# Reshaping a minibinder against a GYD domain protein

Let's begin with the starting design, a helical minibinder of 92 residues, and how it sat on its target, a GYD domain-containing protein from Bauldia sp. Every structure and every effect on binding here came from computation, and none was measured.

The target sequence: MIFITQGRYTEHAMEGMLAKPEDRTPALNQLLERAGARLIDAYWTMGESDFLVIVEAENEHEWMKVLALTASTGGLCDLKTMVAISTADGKKAFEGAKALKESFHPAGED

The starting binder: GPEELRELAERLIEAFDELAEEDPDLAESLQSLRNFLRALVAAVEADPESEFTPEDLVEEAKEYVEALVFTGMGLSQEEAEAIVEVIEEVAS

The binder's third helix supplied much of the interface. Its E63, E66, V69 and F70 lay along the target helix bearing A27, L28, Q30, L31 and R34, while its Y64, A67, L68 and T71 faced target L69, T70 and T73. In the following loop, binder M73 nestled among target H12, A13, T73, G74 and G75. Around the edges, binder E59 and E79 formed salt bridges with target R34 and K20, respectively.

Each variant was built on the best design so far, which we'll call the baseline, and compared with it. Replacements always refer to the binder.

## 1. V69M

The predicted effect of V69M on binding was detrimental. In the third helix, valine had rested against target A27 and made a backbone hydrogen bond to target R24. Methionine kept both and also reached along target E22 and R24, but binder Q77 lost its hydrogen bond to target Q30. The longer side chain may have disturbed its neighbors more than its extra reach was worth, and valine stayed.

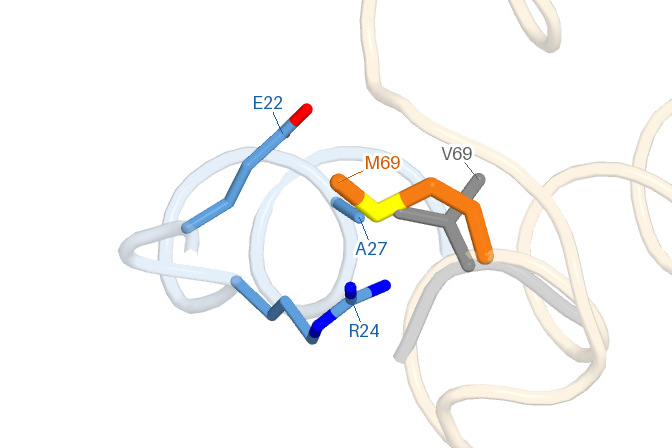
V69M beside target E22, R24 and A27, with the old side chain in gray, the new one in orange and target residues in blue. Dashes in these pictures mark polar contacts in a single prediction; the discussion ignores those that don't recur across predictions.

## 2. V58A

Looking at V58A, the computed binding verdict was neutral. This position lay earlier in the third helix, and neither valine nor alanine made lasting contact with the target. Trimming it apparently took nothing from the interface, and the baseline stood.

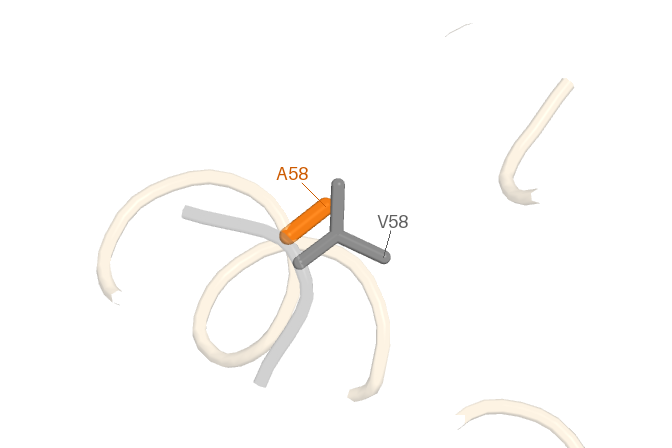
V58A, with no target residue near enough to be drawn.

## 3. G72N

Carrying G72N, the modelled complex appeared less stable than the baseline. The glycine, in the loop after the third helix, had only grazed target H12, A13, G16, M17 and R24. Asparagine pressed against G16, M17 and R24 and hydrogen-bonded to R24 and the backbone of A13.

On paper that looks like a gain, so the contacts alone don't explain the result. Glycine can fit tight spaces and adopt backbone angles that other residues find costly, and this loop may have needed either ability. Glycine remained.

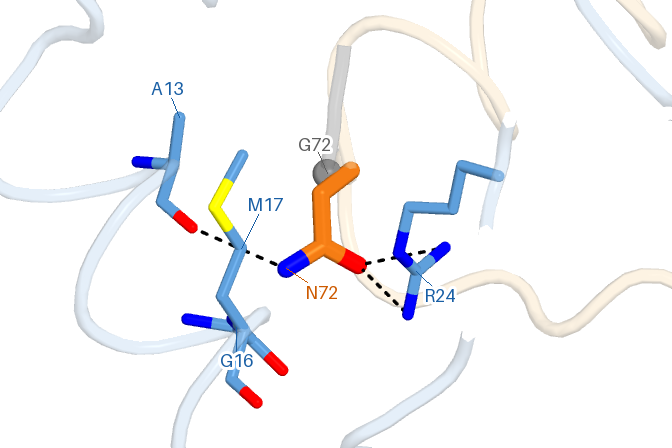
G72N with target A13, G16, M17 and R24.

## 4. F36L and S76R

Predicted binding under F36L and S76R was impaired. In the second helix, the phenylalanine ring had leaned on target L69, a contact the shorter leucine did not sustain. In the loop, serine had just brushed target K20 and E22, whereas arginine lay against both.

Losing a hydrophobic contact was a plausible cost, as was bringing a positive charge near a lysine. This variant alone could not separate them, and neither replacement was kept.

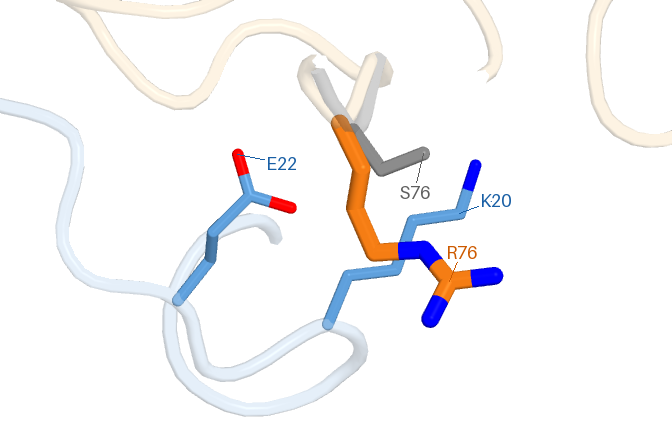
S76R next to target K20 and E22.

## 5. E66K and A67M

The predicted effect of E66K with A67M was severely detrimental. These neighbors in the third helix had met different parts of the site, the glutamate lying on target Q30 and L31 and the alanine on target L69 and T70. With both replaced, the binder could not be placed reliably, so we have no new contacts to read.

Lysine reversed a charge near target R34, and methionine added bulk where only a methyl group had been. Either could have contributed, and both were dropped.

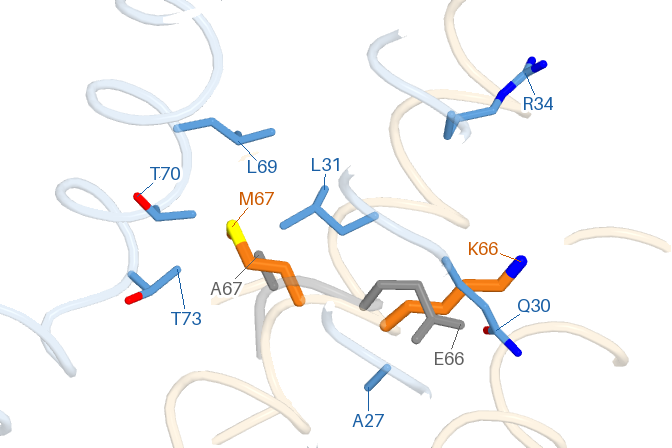
E66K and A67M with target A27, Q30, L31, R34, L69, T70 and T73.

## 6. G72M

Looking at G72M, the computed binding verdict was strongly unfavorable. Where the loop glycine had skimmed the surface, methionine pushed in among target Y9, A13, M17, R24 and W44, and binder F70 picked up a contact with target T70.

Both a polar and a hydrophobic side chain had now added contacts here and fared worse. That suggested a need for glycine's small size or backbone freedom, and glycine stayed.

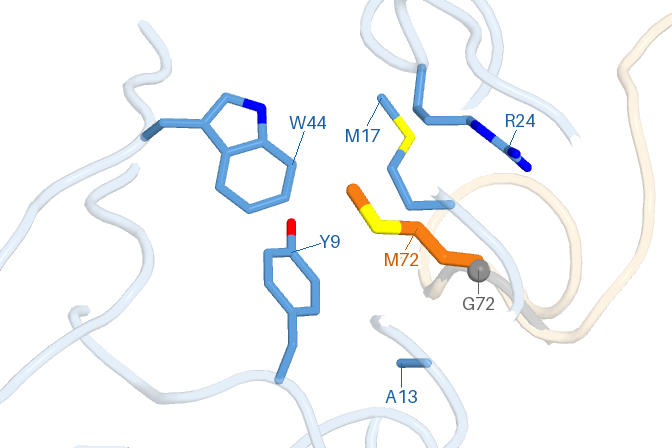
G72M among target Y9, A13, M17, R24 and W44.

## 7. F36L

Carrying F36L alone, the modelled complex appeared less stable than the baseline. Once again, leucine gave up the contact that phenylalanine had made with target L69. This replacement was therefore enough to do harm without S76R, probably because it took the larger ring to reach across from the second helix. Phenylalanine was retained.

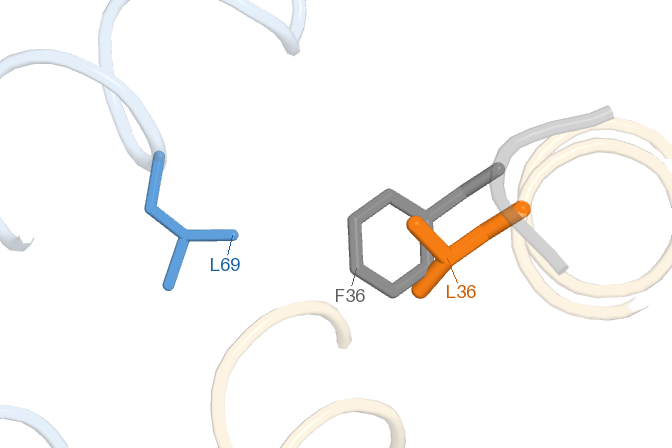
F36L opposite target L69.

## 8. A67F

Predicted binding under A67F was greatly impaired. Alanine had tucked against target L69 and T70, but with phenylalanine no dependable bound arrangement emerged. The likely reading is that the third helix ran too close to the target here to admit a ring. That would also fit the earlier result with A67M, though that variant included E66K. Alanine stayed.

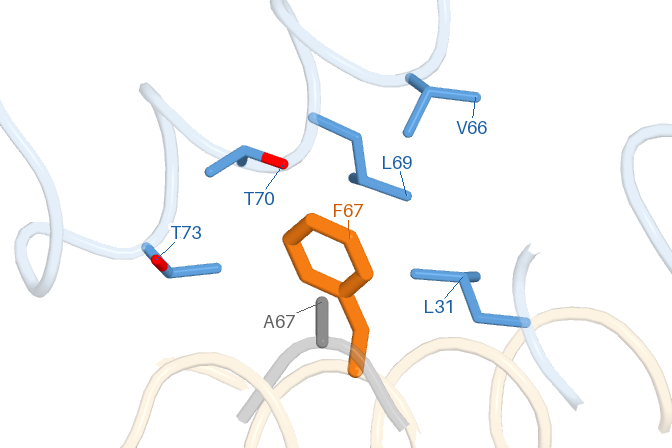
A67F with target L31, V66, L69, T70 and T73.

## 9. F70V

The predicted effect of F70V on binding was favorable. Near the end of the third helix, phenylalanine had touched target L28. Valine touched both A27 and L28, and binder Q77 gained a hydrogen bond to the backbone of target A27.

Notice that the smaller residue made the broader contact. A compact hydrophobic group perhaps let the two helices settle together more closely. This variant became the baseline.

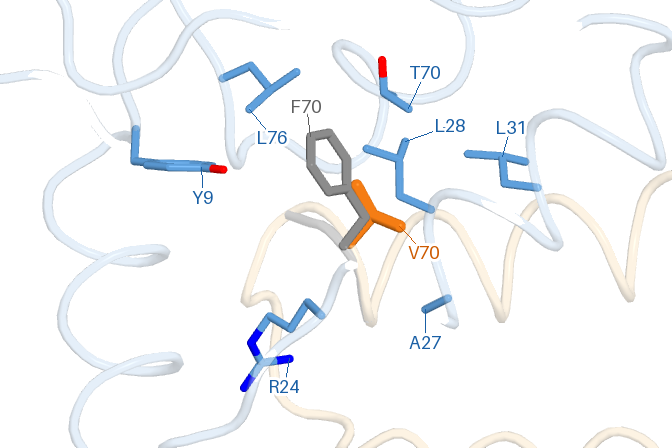
F70V with target Y9, R24, A27, L28, L31, T70 and L76.

## 10. E66L

Looking at E66L, the computed binding verdict was favorable. In the new baseline, the glutamate had lain against target Q30, L31 and R34, with a hydrogen bond to the L31 backbone and a salt bridge to R34. Leucine gave up those polar interactions and covered target A27, Q30 and L31.

Why might that trade pay? Exposed salt bridges compete with water and often contribute little, while leucine could bury a largely nonpolar patch. E66L was carried forward alongside F70V.

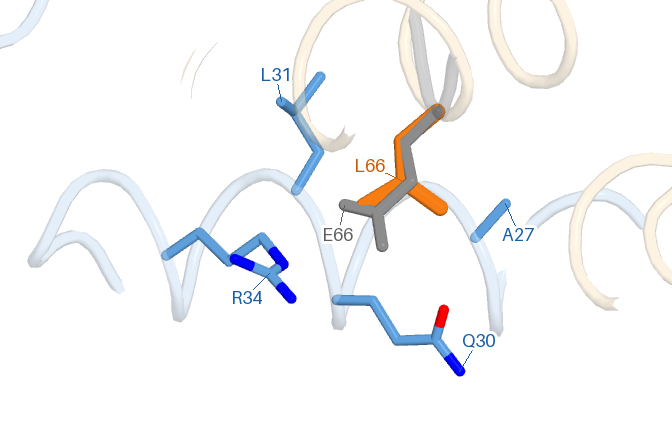
E66L against target A27, Q30, L31 and R34.

## 11. E63M and Q77S

Carrying E63M and Q77S, the modelled complex appeared more stable than the baseline. In the third helix, glutamate had touched target L31 and R34, and methionine extended that contact to target A35 and L69. Binder A67, meanwhile, lost touch with L69.

In the fourth helix, glutamine had rested on target E22, P26 and A27 and hydrogen-bonded to the backbone of D23 and A27. Serine let those go, kept the backbone hydrogen bond to E22 and added another to the same residue.

Methionine plausibly suited the hydrophobic surface, and serine's hydroxyl the acidic neighbor, but we can't divide the credit. Both joined the baseline.

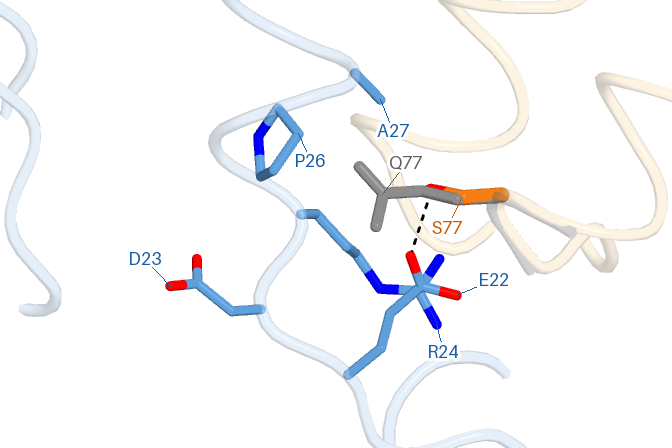
Q77S with target E22, D23, R24, P26 and A27.

## 12. E81Q

Predicted binding under E81Q was preserved. Neither glutamate nor glutamine at this fourth-helix position held any persistent contact with the target. The charge seemed to matter little there, and the baseline was unchanged.

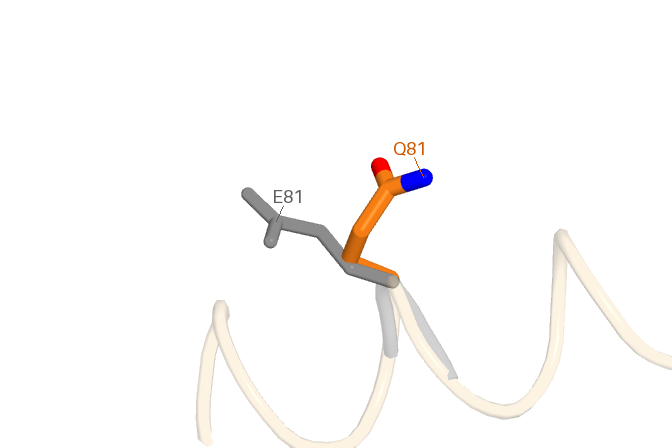
E81Q, with no target residue within drawing range.

## 13. L66V and S76K

The predicted effect of L66V with S76K was detrimental. Valine met the same target residues as leucine, A27, Q30 and L31, and the loop lysine, like serine, hardly reached target K20 and E22. Binder A67 regained its contact with target L69.

These contacts offered no clear explanation. Valine is shorter and less comfortable in a helix than leucine, and lysine put like charge near target K20, so either might have been responsible. Neither was adopted.

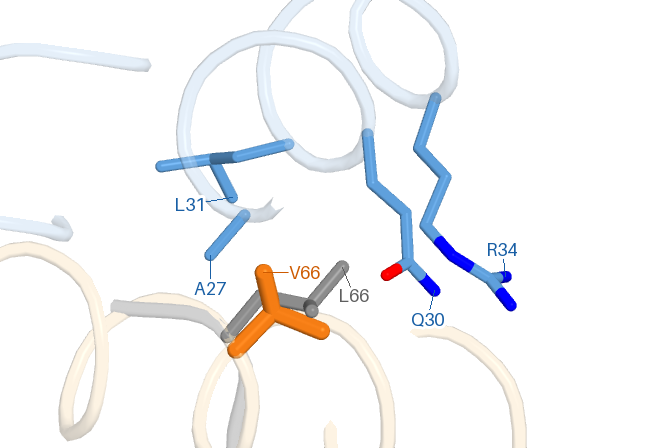
L66V beside target A27, Q30, L31 and R34.

## 14. S77F

Looking at S77F, the computed binding verdict was neutral. Phenylalanine kept the backbone hydrogen bond to target E22 but exchanged serine's additional one for packing against target P26, A27 and Q30. The gain and loss may have roughly cancelled, suggesting a position open to quite different side chains. Serine remained.

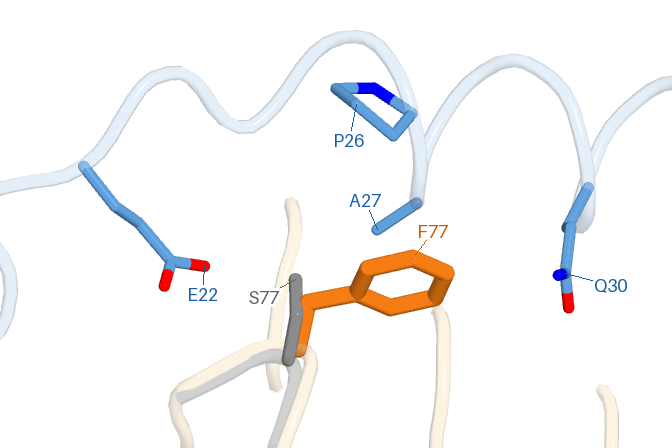
S77F with target E22, P26, A27 and Q30.

## 15. A67E

Carrying A67E, the modelled complex appeared less stable than the baseline. Alanine at this stage touched only target T70. Glutamate reached target L31, L69 and T70 and hydrogen-bonded to both the side chain and backbone of T70, while binder T71 lost its packing against that residue.

Burying a charge between leucines was probably costly. More generally, every variant that enlarged position 67 had fared worse, which pointed to limited room. Alanine was kept.

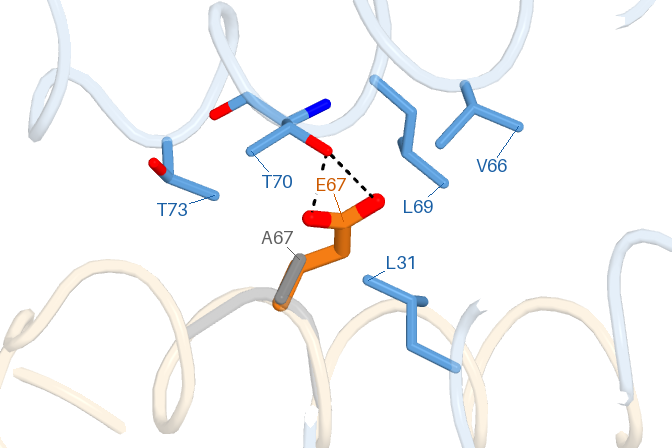
A67E with target L31, V66, L69, T70 and T73.

## 16. A27R and S76N

Predicted binding under A27R and S76N was preserved. Binder position 27, in the second helix, stayed clear of the target as either alanine or arginine. In the loop, asparagine settled against target K20, which serine had only grazed. That peripheral contact brought no evident benefit in this pairing, and the baseline stood.

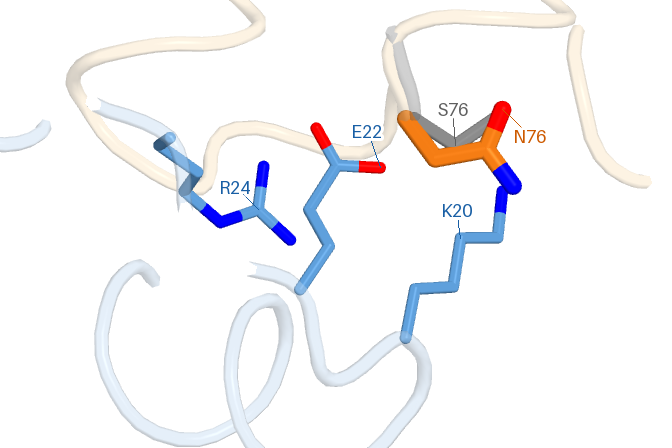
S76N near target K20, E22 and R24.

## What this target wants from a binder

The best design carried E63M, E66L, F70V and Q77S. Its interface was modelled with confidence, and it was predicted to bind far better than the starting design.

The final binder: GPEELRELAERLIEAFDELAEEDPDLAESLQSLRNFLRALVAAVEADPESEFTPEDLVEEAKMYVLALVVTGMGLSSEEAEAIVEVIEEVAS

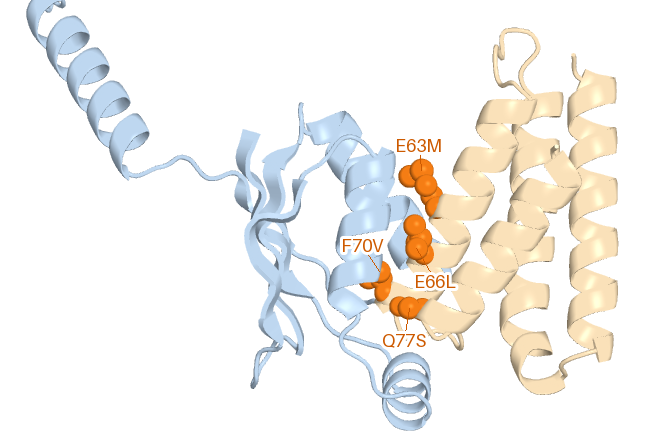
The whole final complex, with the target in pale blue, the binder in pale orange and the side chains changed from the start as orange spheres.

The predictions favored a hydrophobic third helix, sized to fit the surface around target A27, L28 and L31. That meant leucine at binder position 66 and compact valines at 69 and 70. Methionine at 63 fitted the pattern, though it was tested only alongside Q77S. From the second helix, binder F36 seemed to need its ring to reach target L69.

Binder Y64, L68, T71 and M73 held the region around target T73, with polar links from binder E28, E59 and E79 to target H12, R34 and K20, respectively. None of these was varied, so their support came from modelled contacts alone. The binder backbone at 69, 74, 75 and 77 also hydrogen-bonded to the target's K20, E22 and R24. Position 77 accepted serine or phenylalanine, and positions 27, 58 and 81 appeared tolerant of the replacements tried.

Above all, the predictions favored keeping binder A67 and G72 small. They also gave no encouragement to positive charge at 76, although it was never tested alone. What to avoid, on this evidence, was bulk or buried charge at the closest points of approach, even when it brought new contacts.